Working through single edits to a nanobody against a Fis family transcriptional regulator

The target is a Fis family transcriptional regulator from Actinomycetes, and the sequence here may be just one domain of it.

Target sequence: MAYSLGMSDLSESDARLLDFEERAPRSAGAKEELIRAELGMSPVRYYQRLNLLIDVPAAMASHPVLLARLRRIRDRRAIEREAARGDGDTGHTES

Starting nanobody, numbered sequentially along the chain: EVQLVESGGGVVQPGGSLRLSCVASRIAVSGRDMAWYRQTPGNQRDWLATIFEDGELEYADSVKGRFTVSRDNAKNTVYLQMNSLRPEDTALYYCRDMRTGYWGQGTLVTVSS

Every structure and every change in binding below was computed; nothing was measured at the bench.

The first variant is F52D, made in the starting design, which is the current lead until something beats it. Binding after F52D is predicted to be far worse than that of the current lead. F52 is in CDR2, where its ring lies against M41 and R45 of the target. With D52 the model no longer settles on a pose it trusts, so there are no new contacts to read. A likely reason is that a small, charged side chain can't replace the nonpolar surface that F52 offers M41. The starting design stays the lead.

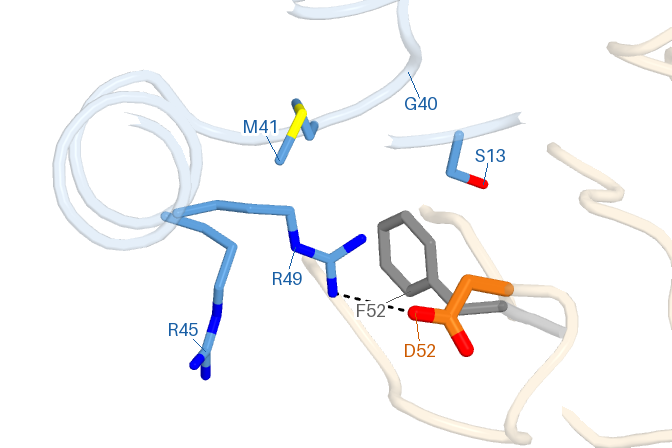
F52D close-up, with the old side chain in gray, the new one in orange and the target's S13, G40, M41, R45 and R49 in blue. Throughout, dashed lines are the polar contacts of just the one model drawn; only those that persist from model to model count as bonds in the text.

Next is E58Q, also in CDR2. When E58Q is introduced into the current lead, binding to the target is predicted to weaken. E58 hydrogen-bonds to S42 of the target, through both its backbone and its side chain, and lies along R45. In the variant the binder sits in a different place, with Q58 hydrogen-bonding to the backbone of the target's P64. Glutamine is nearly the same size as glutamate but neutral, so the loss of negative charge beside R45 probably matters. The lead is unchanged.

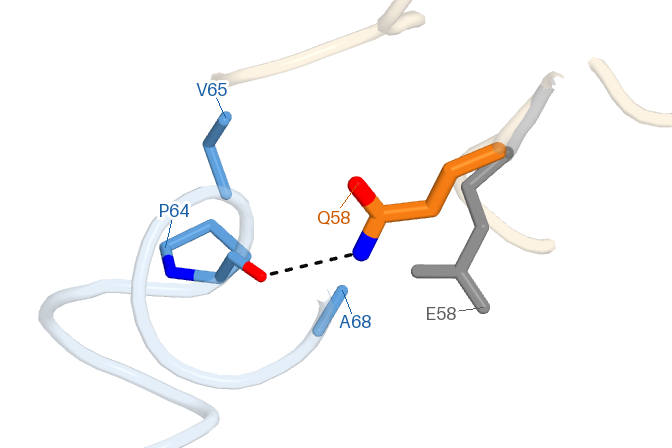
E58Q close-up, the old binder laid onto the new pose, with the target's P64, V65 and A68.

The next variant is D33T, in CDR1. Change: D33T. Modelled effect on the binder's hold on the target: tighter. That may look odd, because D33 makes a hydrogen bond to the target's S13 and a salt bridge with its R16, and T33 has only slight contact with either. The gain shows up at another binder residue: E53, in CDR2, now hydrogen-bonds to S13, through both backbone and side chain. My inference is that E53's new bonds more than repay the lost salt bridge, though the contacts alone can't prove it. D33T is carried forward and becomes the current lead.

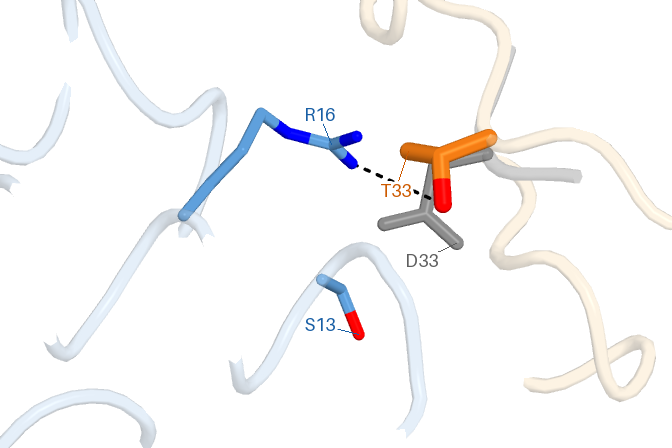
D33T close-up, with the target's S13 and R16.

Now R99S, in CDR3, made on top of D33T. With R99S, the binder is predicted to hold the target about as firmly as before. R99 lies against the target's E12 and forms a salt bridge with it. S99 is much shorter and uncharged, but still makes a hydrogen bond to E12. Elsewhere, F52 loses its contact with the target's S13. The salt bridge seems to add little to the modelled binding, perhaps because the rest of the interface holds without it. With no clear gain, the lead stays as it was.

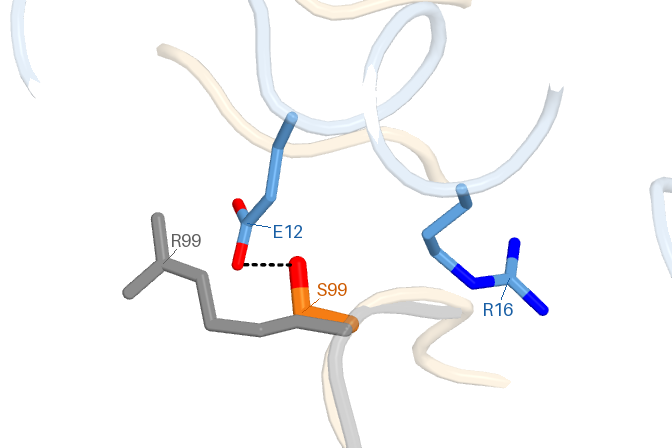
R99S close-up, with the target's E12 and R16.

F52S goes back to the CDR2 phenylalanine. Binding after F52S is predicted to be far worse than that of the current lead. In this lead, F52 rests against S13, M41 and R45 of the target. S52 reaches only G40, and the whole binder shifts. W47 and T50 pick up contacts with the target's A37, T50 including a hydrogen bond to its backbone, but Y37 loses its own hold on A37 and W47 loses its hydrogen bond to the backbone of G40. Serine is probably too small and too polar to fill the space the ring occupied. The lead doesn't change.

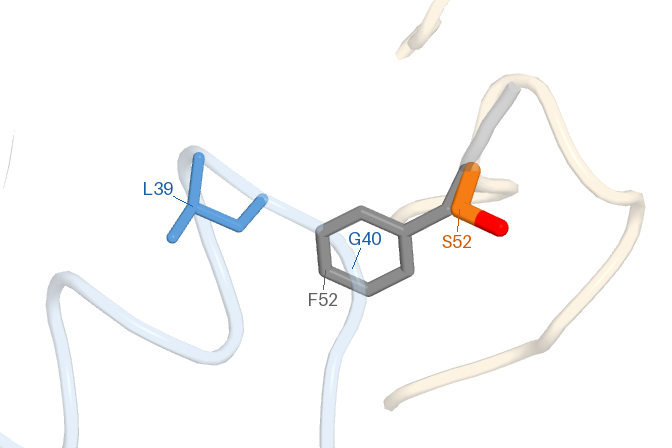
F52S close-up, the old binder laid onto the new pose, with the target's L39 and G40.

E58K swaps the CDR2 acid for a base. When E58K is introduced into the current lead, predicted binding to the target is weakened severely. The bonds from E58 to S42 and its contact with R45 are gone, and the binder lands in a different pose where K58 sits close to the target's R76, another positive charge. The simplest inference is repulsion: a lysine at 58 would face R45 in the original pose, and it gets no better partner in the new one. The lead stands.

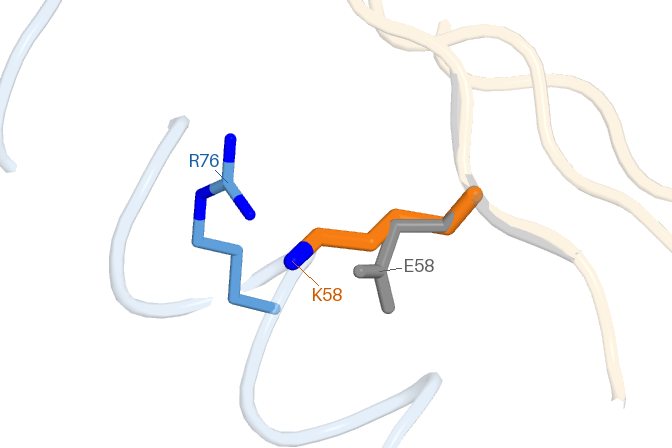
E58K close-up, the old binder laid onto the new pose, with the target's R76.

F52L is a milder change on paper, one nonpolar side chain for another. Change: F52L. Predicted effect on the binder's hold on the target: much looser. F52's contacts with S13, M41 and R45 have no dependable replacement, since the model finds no pose it can stand behind. Leucine is greasy but smaller and has no aromatic ring, which suggests that being nonpolar isn't enough at this spot. The lead is kept.

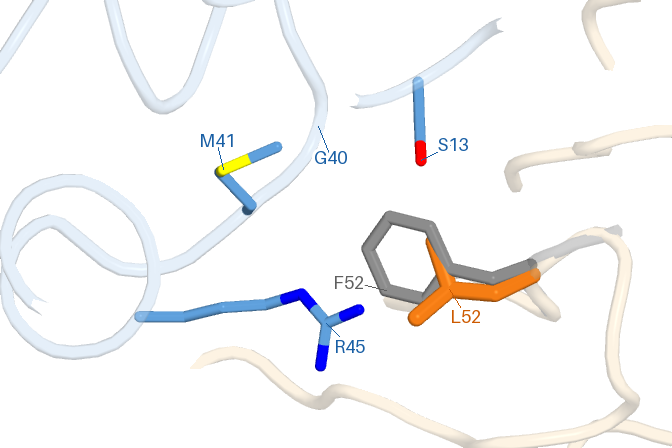
F52L close-up, the variant laid onto the earlier design's pose, with the target's S13, G40, M41 and R45.

E56T is another CDR2 edit. With E56T, the binder is predicted to hold the target far less firmly. E56 forms a salt bridge with the target's R45. T56 still manages a hydrogen bond to R45, but has no charge to offer. Nearby, Y37 gains a hydrogen bond to the backbone of the target's R36 and loses its packing against A37. The likely lesson is that R45 wants a full negative charge from this position, and one neutral hydrogen bond doesn't make up for it. The lead remains D33T alone.

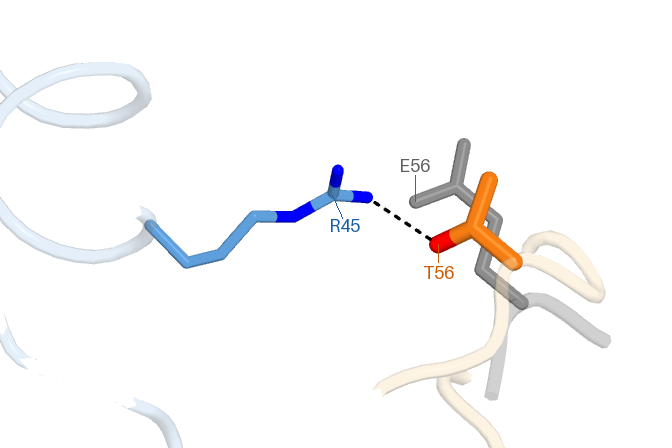
E56T close-up, with the target's R45.

E53Q tests the residue that gained contacts when D33T came in. Binding after E53Q is predicted to be far worse than that of the current lead. E53 hydrogen-bonds to the backbone of the target's E12 and S13 and to the S13 side chain. Q53 has nearly the same shape and could in principle hydrogen-bond too, yet no trustworthy pose emerges. That points to the negative charge, which usually makes for stronger hydrogen bonds than a neutral amide. The lead is unchanged.

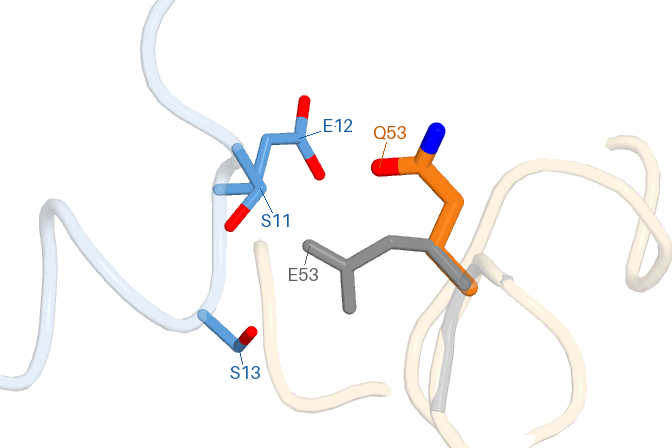
E53Q close-up, the variant laid onto the earlier design's pose, with the target's S11, E12 and S13.

F52W keeps an aromatic side chain at 52 but makes it bigger. When F52W is introduced into the current lead, predicted binding to the target is weakened by a large margin. Instead of resting on S13, M41 and R45, W52 ends up against R72, D75, R76 and I79 of the target, with the binder in a different pose. Tryptophan is probably too bulky for the space F52 fills. The lead stays.

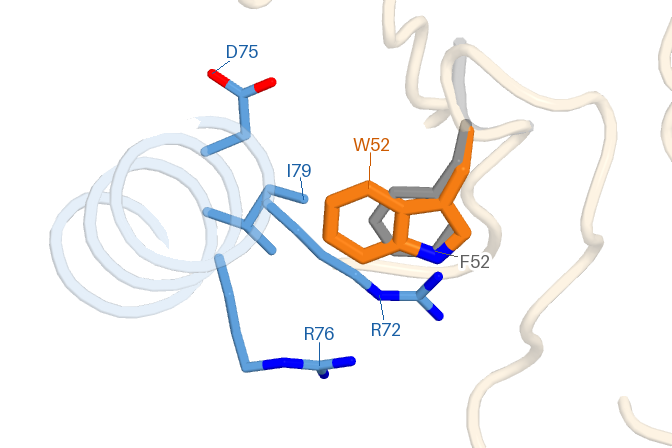
F52W close-up, the old binder laid onto the new pose, with the target's R72, D75, R76 and I79.

E53G strips the side chain off position 53. Change: E53G. Modelled effect on the binder's hold on the target: far looser. Glycine has no side chain with which to replace E53's bonds to E12 and S13, and again the model can't place the binder with confidence. Losing those bonds is the plainest explanation. The lead is kept.

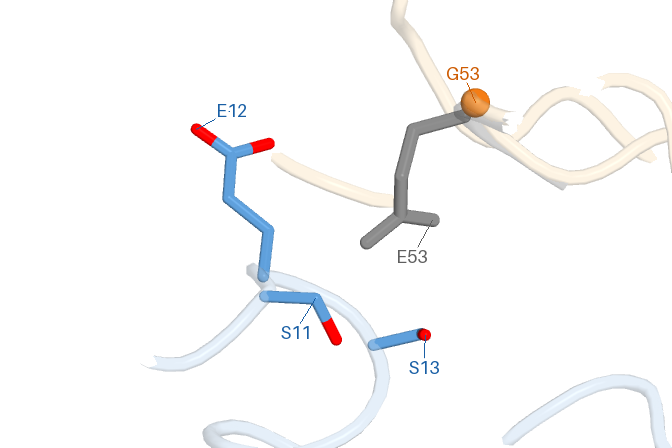
E53G close-up, the variant laid onto the earlier design's pose, with the target's S11, E12 and S13.

E58M puts a nonpolar side chain at 58. With E58M, the binder is predicted to hold the target much less firmly. The contacts with S42 and R45 disappear, and in a different pose M58 lies against the target's I79. Methionine has neither a charge for R45 nor a side chain suited to bonding with S42, which probably explains the move. The lead doesn't change.

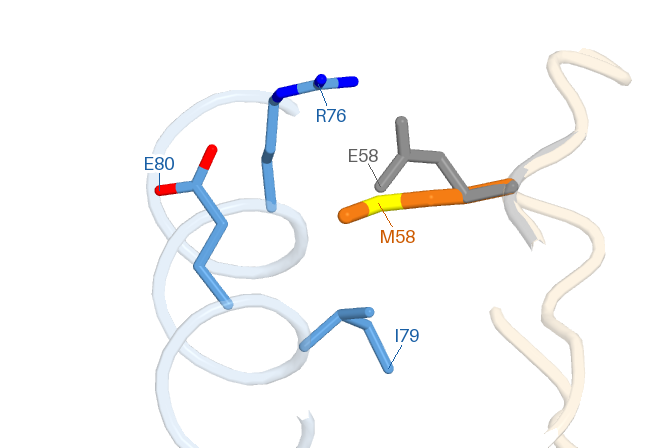
E58M close-up, the old binder laid onto the new pose, with the target's R76, I79 and E80.

E58D keeps the acid at 58 and shortens it by one carbon. Binding after E58D is predicted to be better than that of the current lead. D58 makes the same listed contacts as E58: hydrogen bonds to the backbone and side chain of S42, plus packing on R45. So the contacts don't explain the gain; a shorter acid may simply fit better here. E58D is carried forward, and the current lead is now D33T/E58D.

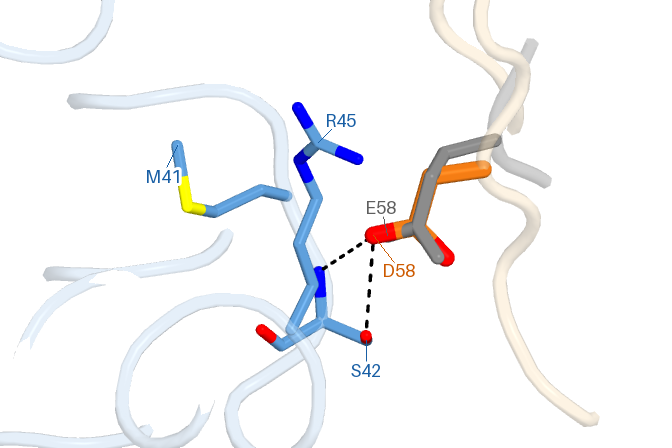
E58D close-up, with the target's M41, S42 and R45.

E53H is tried on that new lead. When E53H is introduced, binding to the target is predicted to be far weaker. E53's hydrogen bonds to E12 and S13 have no reliable successor, as the model again fails to settle on a pose. Histidine can hydrogen-bond, but it is a ring without the acid's negative charge, and that is the likely problem. The lead stays D33T/E58D.

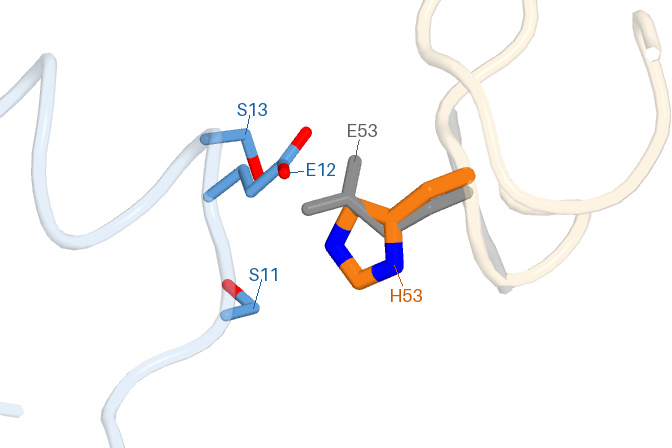
E53H close-up, the variant laid onto the earlier design's pose, with the target's S11, E12 and S13.

R99N returns to CDR3. Change: R99N. Predicted effect on the binder's hold on the target: neither clearly tighter nor looser. R99's salt bridge with the target's E12 is lost, and N99 only grazes E12 and R16. As with serine here, the interface appears to tolerate losing that charge pair. The lead is kept.

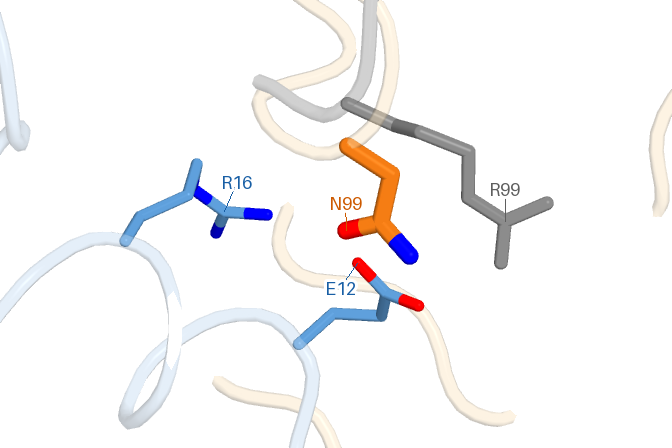
R99N close-up, with the target's E12 and R16.

R99K keeps the positive charge at 99. With R99K, the binder is predicted to hold the target about as firmly as the current lead does. K99 still lies against E12, but the salt bridge no longer appears in the model. This fits a position that contributes little to predicted binding, whatever its contacts. The lead doesn't change.

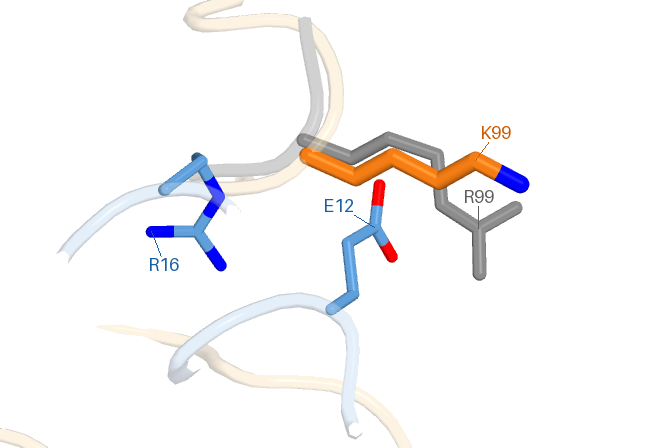
R99K close-up, with the target's E12 and R16.

That leaves D33T/E58D as the best design overall, predicted to bind far better than the starting nanobody, with a confidently modelled interface.

Final design: EVQLVESGGGVVQPGGSLRLSCVASRIAVSGRTMAWYRQTPGNQRDWLATIFEDGELDYADSVKGRFTVSRDNAKNTVYLQMNSLRPEDTALYYCRDMRTGYWGQGTLVTVSS

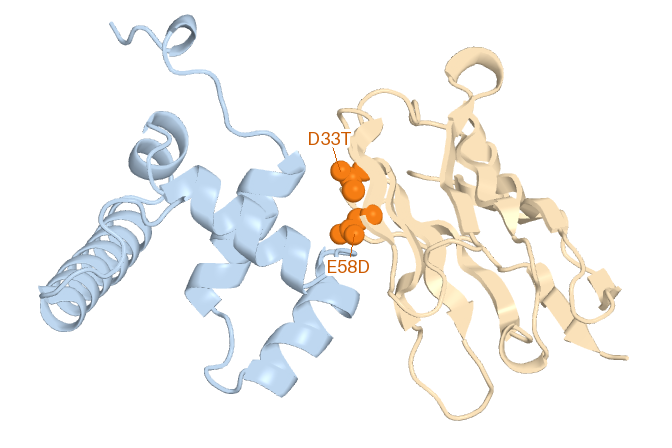
The whole final complex, target in pale blue and binder in pale orange, with the side chains that differ from the start as orange spheres.

So what does this target want from a binder? The predictions favor acids in CDR2 facing its S13, S42 and R45. Position 53 needs glutamate among the residues tried: Q, G and H all fail badly. Position 58 also wants an acid, with aspartate ahead of glutamate, while neutral Q and M and positive K all lose. At 56, glutamate pairs with R45, and threonine, the only substitute tried, is much worse. Position 52 wants phenylalanine specifically, against S13, M41 and R45: D and S are small and polar, L lacks the ring, and W is probably too big.

Elsewhere there is more freedom. At 33, threonine is favored over aspartate even though it gives up a salt bridge, so a charge pair in a model isn't automatically worth keeping. At 99, R, S, N and K come out about level, which makes it a reasonable place to change for other reasons. Y37, W47, T50, R96 and M98 also touch the target, mostly around R36 to S42, but none was varied, so their importance is untested. The main things to avoid are removing the acids at 53, 56 or 58, putting a positive charge at 58, and resizing the ring at 52.